Student: The target is a DUF2470 domain-containing protein from Chloroflexota, possibly just one domain of it: MEDIISMADMALVFEVTDALGIDRELVRVELTKEDPGSVARGPEGMVEIVLPLTVPVESWLPKLKERLEVMGFGVGEPSQ

The starting nanobody, numbered sequentially, is: QVKLEESGGGLVQAGGSLRLSCAASGRTDSLENMGWFRQTPGKERELVAAINWSDGSTHYADSVKGRFTISRDNAKSTVYLQMNSLKPEDTAVYYCAALLYYDNNSYWGPGTQVTVSS

Here is the predicted structure of the unmutated complex.
């Protein structure tokens, strides 16, 4: 397994974040993979992602999508 | 680690209102986000509204903006969805969902049926 993200990994992440309408400049993926992976809301609307090491990124993408959706990404601008 | 139970669904005429509740039990001290999703047969589940548990910020699907309001009661670990000006296209099973800090899983309730007659 590779500890460092690849261009292919980034393309897979962007497929999910693009589909949810998240600007690519707001998507930050840590260079080094770490289990079990994580998704967090960072400052100024950033999305901070750590990809998992021992699970293929393709297999993890559904969890990424679900977490982003429940965090409210992919809906219009925040109200209130 | 958290159990979710929805309530408040039912049958209502178009133009009417319903209020859904979702009570969380278990590891509620770790709540990060809660939200409402809905699903009709043969379609993918869609986000309706979400609320961040720490700062209370909210997000709504375009199709429900101005009609639905998500809110929370931190002391009861409960999220609400006030649904006003209901339309037949709002007919769906509504699911409550939650995220916890330090947990990669998402948690889901069993769902509650909302039926809006024309």

Tutor: All structures and changes in binding here are computed, not measured.

Student: Could H59->L boost binding?

Tutor: No, it likely reduces binding sharply. The binder's H59, in CDR2, rests against the target's G72, V75 and P78, and leucine yields no reliable complex. Histidine's flat, polar ring may fit where a branched hydrocarbon cannot.

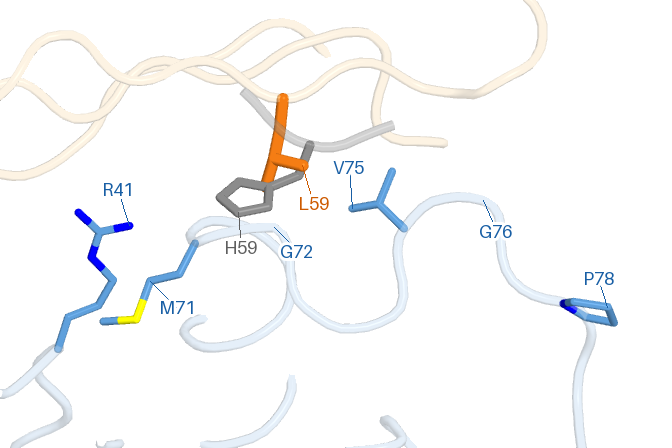
H59->L near target G72, V75 and P78, with the old side chain gray, the new one orange and target residues blue. In every panel, a dashed line is a polar contact in that particular model; the description keeps to bonds found in a majority of the models.

Student: Does S57->I give the target a stronger partner?

Tutor: Yes, a stronger one is predicted, and I57 is kept. Serine at this CDR2 position has no consistent contact, while isoleucine grazes the target's tail at P78, S79 and Q80. A little extra nonpolar surface may help there.

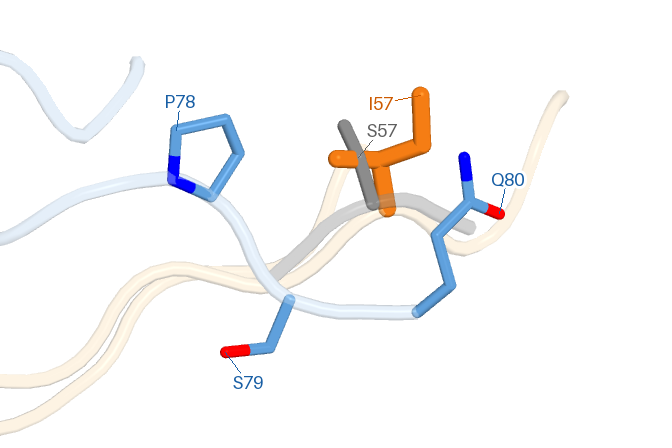
S57->I beside target P78, S79 and Q80.

Student: Does D103->A do anything to binding?

Tutor: Yes, it weakens predicted binding greatly. D103, in CDR3, hydrogen-bonds through its backbone to the target's R67. Alanine has that backbone too, yet no dependable pose emerges, so aspartate may shape the loop or supply useful charge.

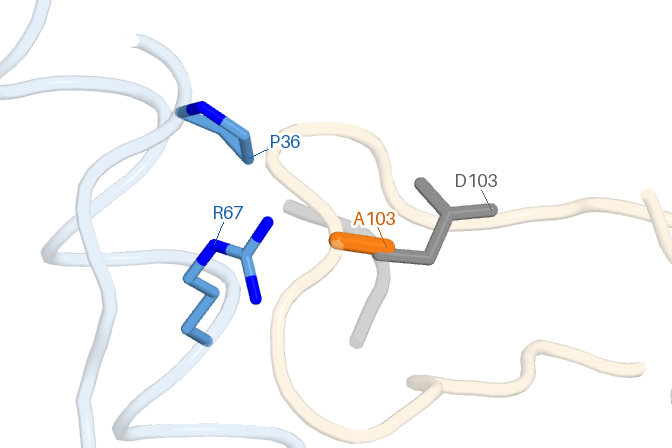
D103->A near target P36 and R67.

Student: Would ordering N33->I/H59->L give me a better binder?

Tutor: No, a far worse one is expected, with no convincing pose. N33, in CDR1, sits against the target's V70 and M71, and H59 now also hydrogen-bonds to the target's R41. H59->L is damaging alone, so we cannot judge I33.

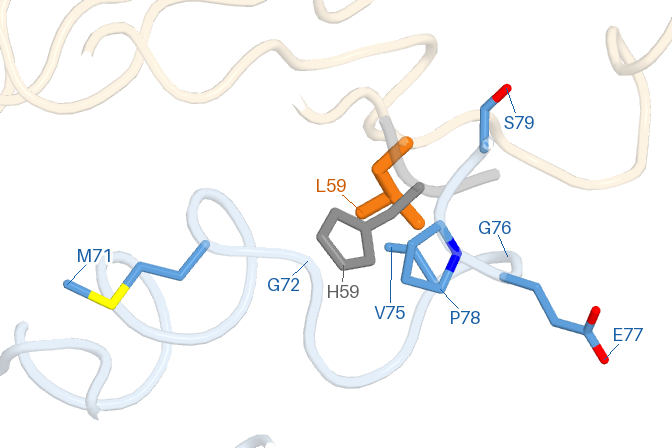
H59->L near target G72, V75 and P78.

Student: Is H59->L alone beneficial, now that I57 is present?

Tutor: No, it is again predicted to be very detrimental, leaving the placement uncertain. Leucine's side chain cannot hydrogen-bond to the target's R41, which may add to a poor fit.

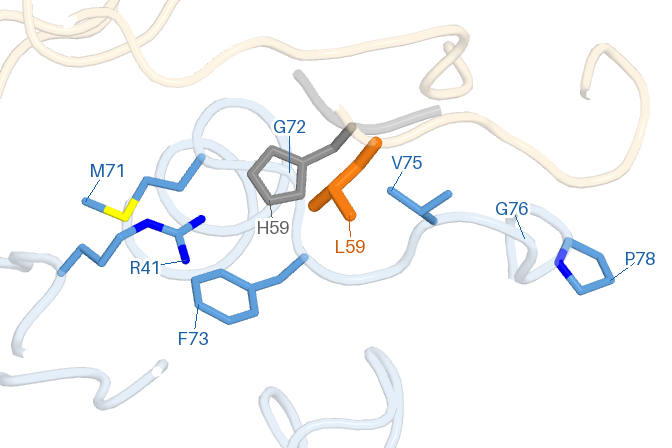
H59->L near target R41, G72, V75 and P78.

Student: Could S106->A boost binding?

Tutor: No, binding likely stays level, so serine remains. In CDR3, S106 hydrogen-bonds to E66 on the target's helix, while alanine simply leans against it. That bond seems dispensable.

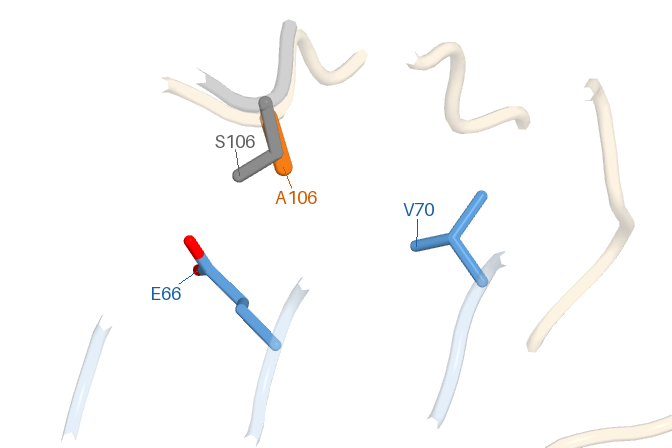
S106->A beside target E66 and V70.

Student: Does G35->S/A50->G make a stronger partner than the best design so far?

Tutor: No, a much weaker one is predicted, without a trustworthy pose. G35 in CDR1 brushes the target's V70, and A50 in CDR2 brushes V70 and G72. Serine might crowd that spot, or glycine might loosen it, but the effects cannot be separated.

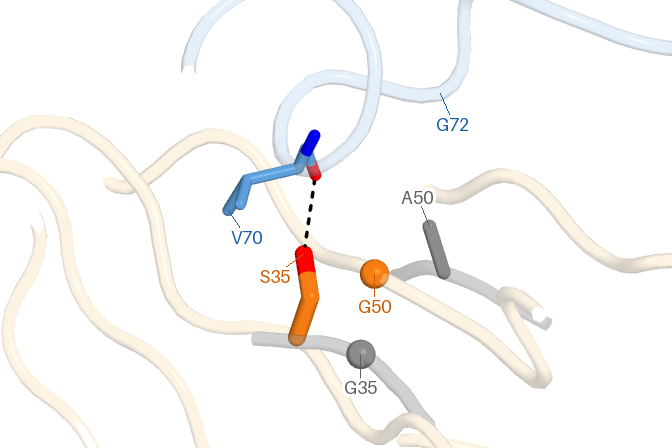
G35->S/A50->G near target V70 and G72.

Student: Does T58->V/L100->I affect binding at all?

Tutor: Not really, it is predicted to be neutral and is not kept. In CDR2, valine retains threonine's backbone pairing with the target's S79, loses the other hydrogen bond to it and meets Q80. Either CDR3 residue at 100 only skims the target's R67. Elsewhere, the binder's N105 gains a backbone hydrogen bond to R67 while H59 loses its bond to R41, so the changes may cancel.

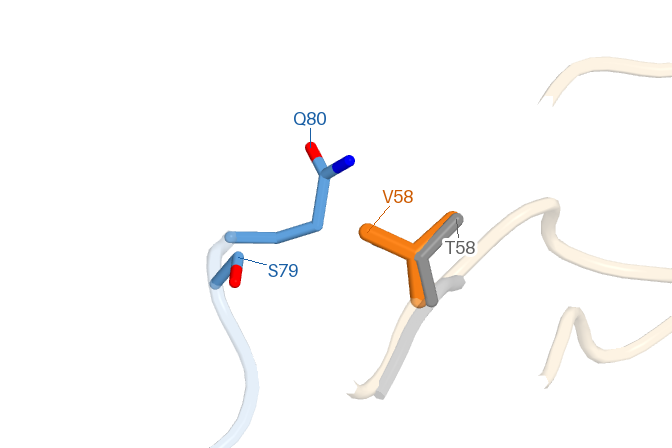
T58->V beside target S79 and Q80.

Student: Would ordering L99->E get me a better binder?

Tutor: No, a far worse one is expected. L99, in CDR3, nestles against the target's R67, V70 and M71, and glutamate gives no credible complex. Despite the nearby arginine, burying a charge against valine and methionine is probably too costly.

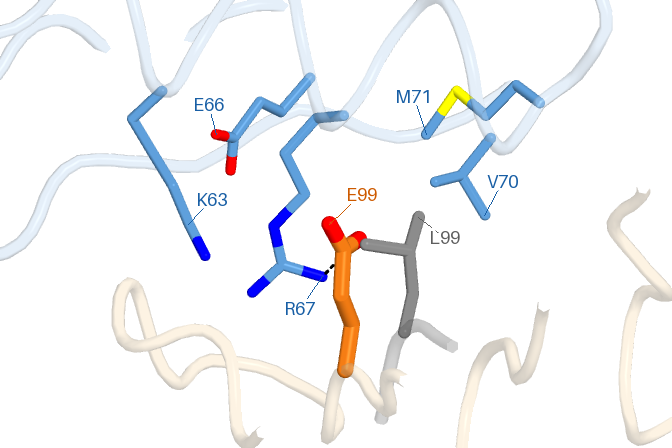
L99->E near target R67, V70 and M71.

Student: Can N104->R be regarded as beneficial?

Tutor: No, it is strongly detrimental in the predictions, and no clear pose remains. N104, in CDR3, touches the target's loop residue P36 and hydrogen-bonds to its backbone. Arginine may be too long, and its charge may be repelled by the target's K63 and R67.

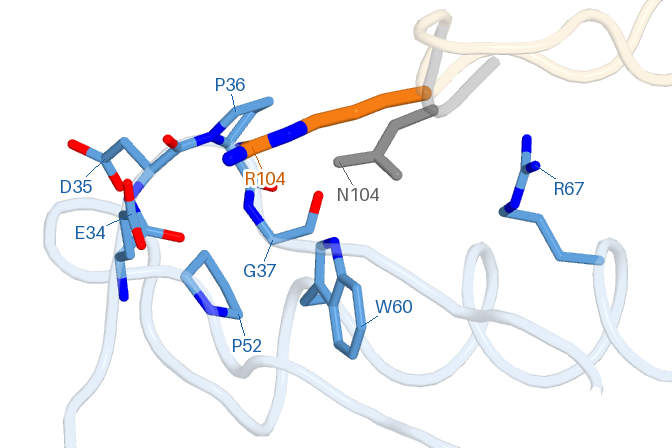
N104->R laid onto the earlier design's pose, near target P36, W60 and R67.

Student: Could N104->D/N105->D boost binding?

Tutor: Yes, it likely does, and both are carried forward. D104 gives up the hydrogen bond to the target's P36 but still touches it, packs and hydrogen-bonds with W60, and forms a salt bridge with K63. Position 105 trades its hydrogen bond to K63 for a salt bridge. Negative charge seems to suit this lysine, though neither mutation can be credited alone.

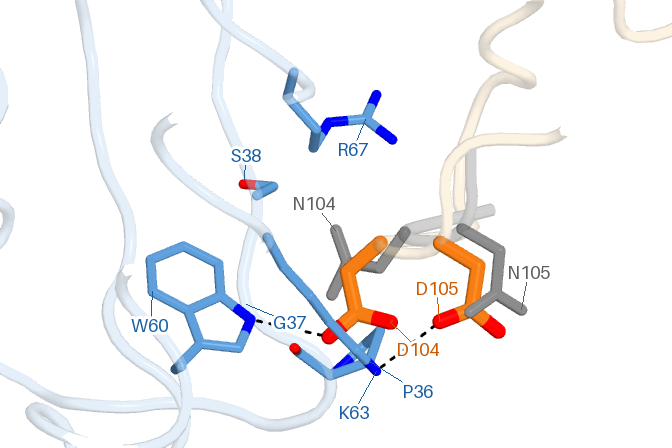
N104->D/N105->D near target P36, W60 and K63.

Student: Does N33->E/L100->I give the target a stronger partner?

Tutor: No, a much weaker one is predicted. E33 gains a salt bridge with the target's R41 and still touches V70 and M71, but loses asparagine's hydrogen bond to V70's backbone. Position 100 skims R67 as before. L100->I appeared in a neutral pair, so I suspect the charge beside that nonpolar patch, without proof.

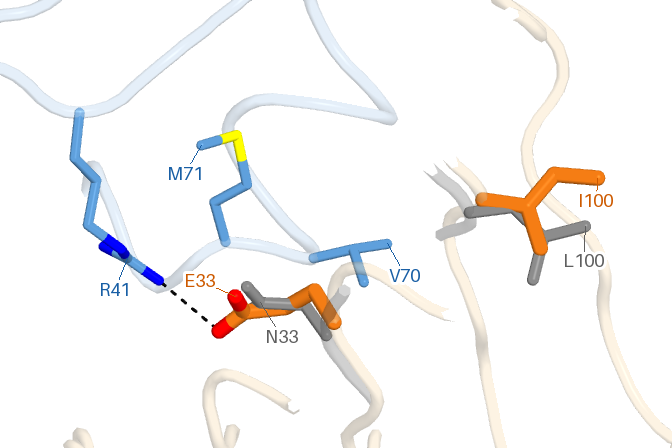
N33->E/L100->I near target R41, V70 and M71.

Student: Does S106->A do anything now that the aspartates are in?

Tutor: Yes, it strengthens predicted binding, and A106 joins the best design so far. Packing again replaces the hydrogen bond to the target's E66, so the contacts don't explain the different outcome. The neighboring aspartates may change what the loop prefers.

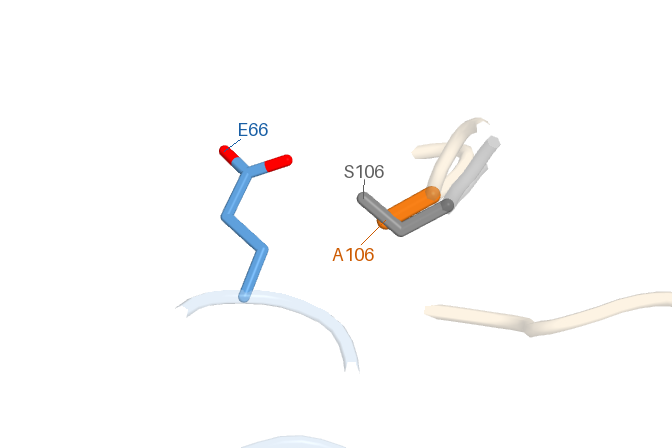
S106->A beside target E66.

Student: Would ordering D104->E give me a better binder?

Tutor: No, a worse one is expected. Glutamate keeps the hydrogen bond to the target's W60 and touches K63, but the salt bridge and P36 contact disappear, as does a backbone hydrogen bond from the binder's L100 to R67. The charge is unchanged, so the extra length probably spoils the geometry.

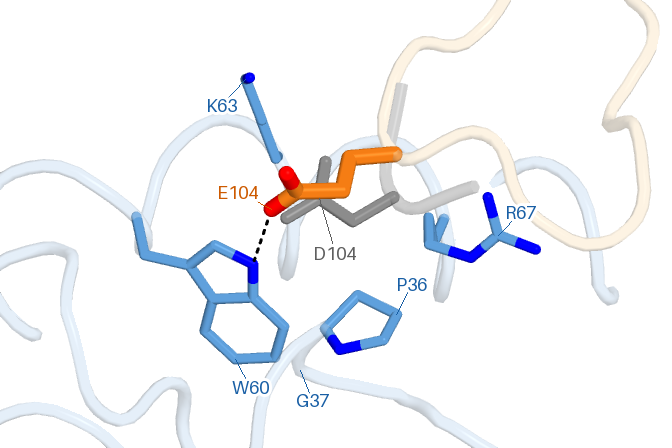
D104->E near target P36, W60, K63 and R67.

Student: Is G35->W beneficial for engaging the target?

Tutor: No, it is predicted to be highly detrimental, with no settled pose. Glycine lies just within reach of the target's V70, and there is probably no room for tryptophan's rings.

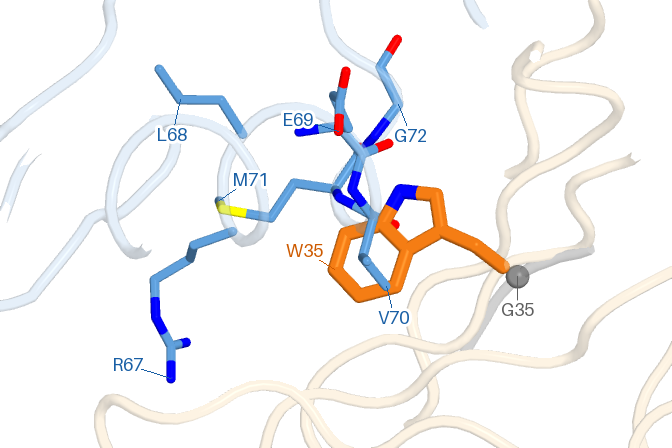
G35->W laid onto the earlier design's pose, near target E69, V70 and M71.

Student: Could T58->P boost binding?

Tutor: No, binding likely stays level, and threonine stays. Proline, lacking both a backbone NH and a hydroxyl, loses the hydrogen bonds to the target's S79 and only grazes it. Meanwhile the binder's D104 gains packing against K63. That may compensate, or the tail's bonds may matter little.

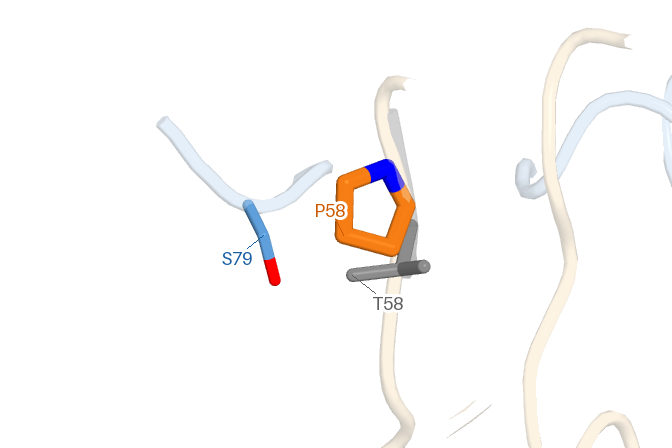
T58->P beside target S79.

Student: Does E32->Q/D104->N make a stronger partner?

Tutor: No, a far weaker one is predicted. In CDR1, E32's salt bridge with the target's R67 becomes a hydrogen bond. N104 bonds to W60 and P36's backbone but lacks the salt bridge with K63. The lost charge pairing probably explains the drop, though each mutation's share is unknown.

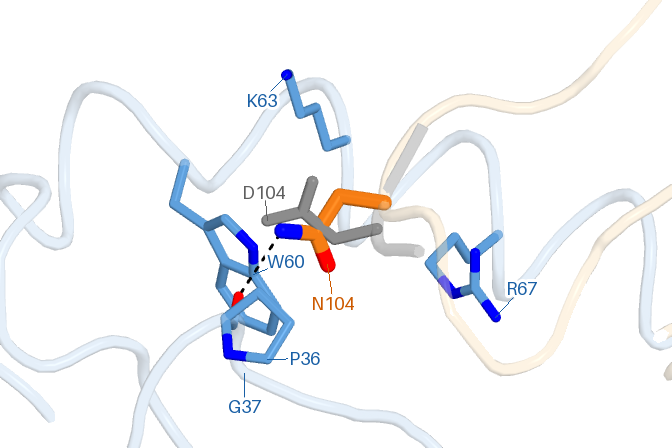
D104->N near target P36, W60 and K63.

Student: Does L31->I/E32->L do anything to binding?

Tutor: Yes, it weakens predicted binding severely, leaving no reliable complex. L31, in CDR1, has no regular target contact, whereas leucine at 32 cannot form the salt bridge with the target's R67. That loss is the likelier cause, though I31 could also disturb the loop.

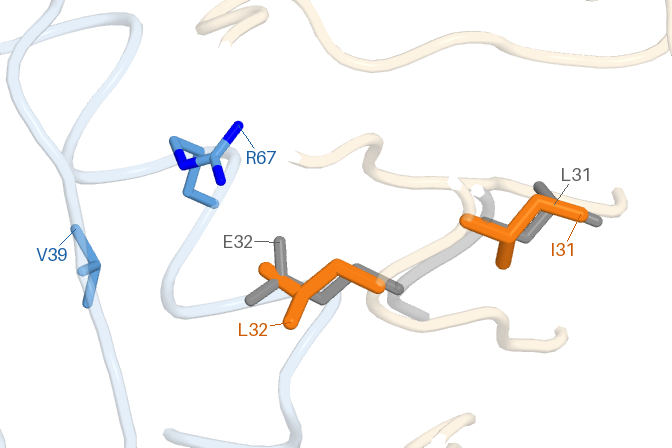
L31->I/E32->L near target V39 and R67.

Student: Which design is best overall?

Tutor: The one carrying S57->I/N104->D/N105->D/S106->A. It is predicted to bind far better than the start, with moderate confidence in its interface. Its sequence is: QVKLEESGGGLVQAGGSLRLSCAASGRTDSLENMGWFRQTPGKERELVAAINWSDGITHYADSVKGRFTISRDNAKSTVYLQMNSLKPEDTAVYYCAALLYYDDDAYWGPGTQVTVSS

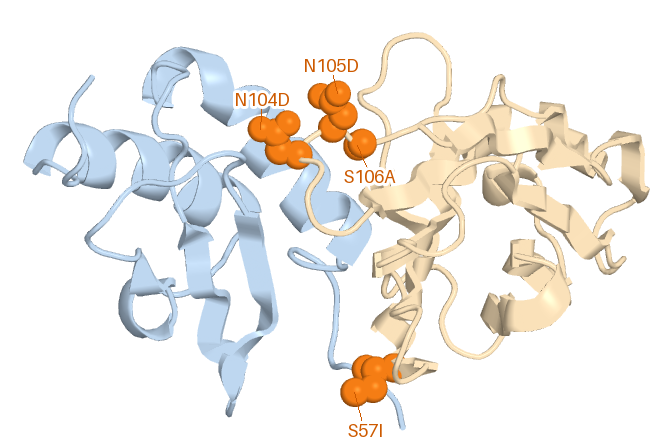
The final complex, with the target pale blue, the binder pale orange and side chains that differ from the start as orange spheres.

Student: So what does this target want from a binder?

Tutor: The predictions favor well-placed acids facing its basic helix residues: binder E32 for R67, and D104 and D105 for K63, with D103 retained beside them. They favor nonpolar cover for the target's V70 and M71, from binder L99 supported by F37 and A97, with G35 and A50 left small and N33 unchanged. Binder H59 suits the target's R41, G72, V75 and P78, isoleucine at 57 helps near the tail, and alanine at 106 helps alongside the new aspartates. Position 58 appears tolerant.

They disfavor charge against the nonpolar patch, bulk at 35, leucine at 59, longer side chains at 104, and mutations that strip the acids, even when hydrogen bonds take the place of salt bridges.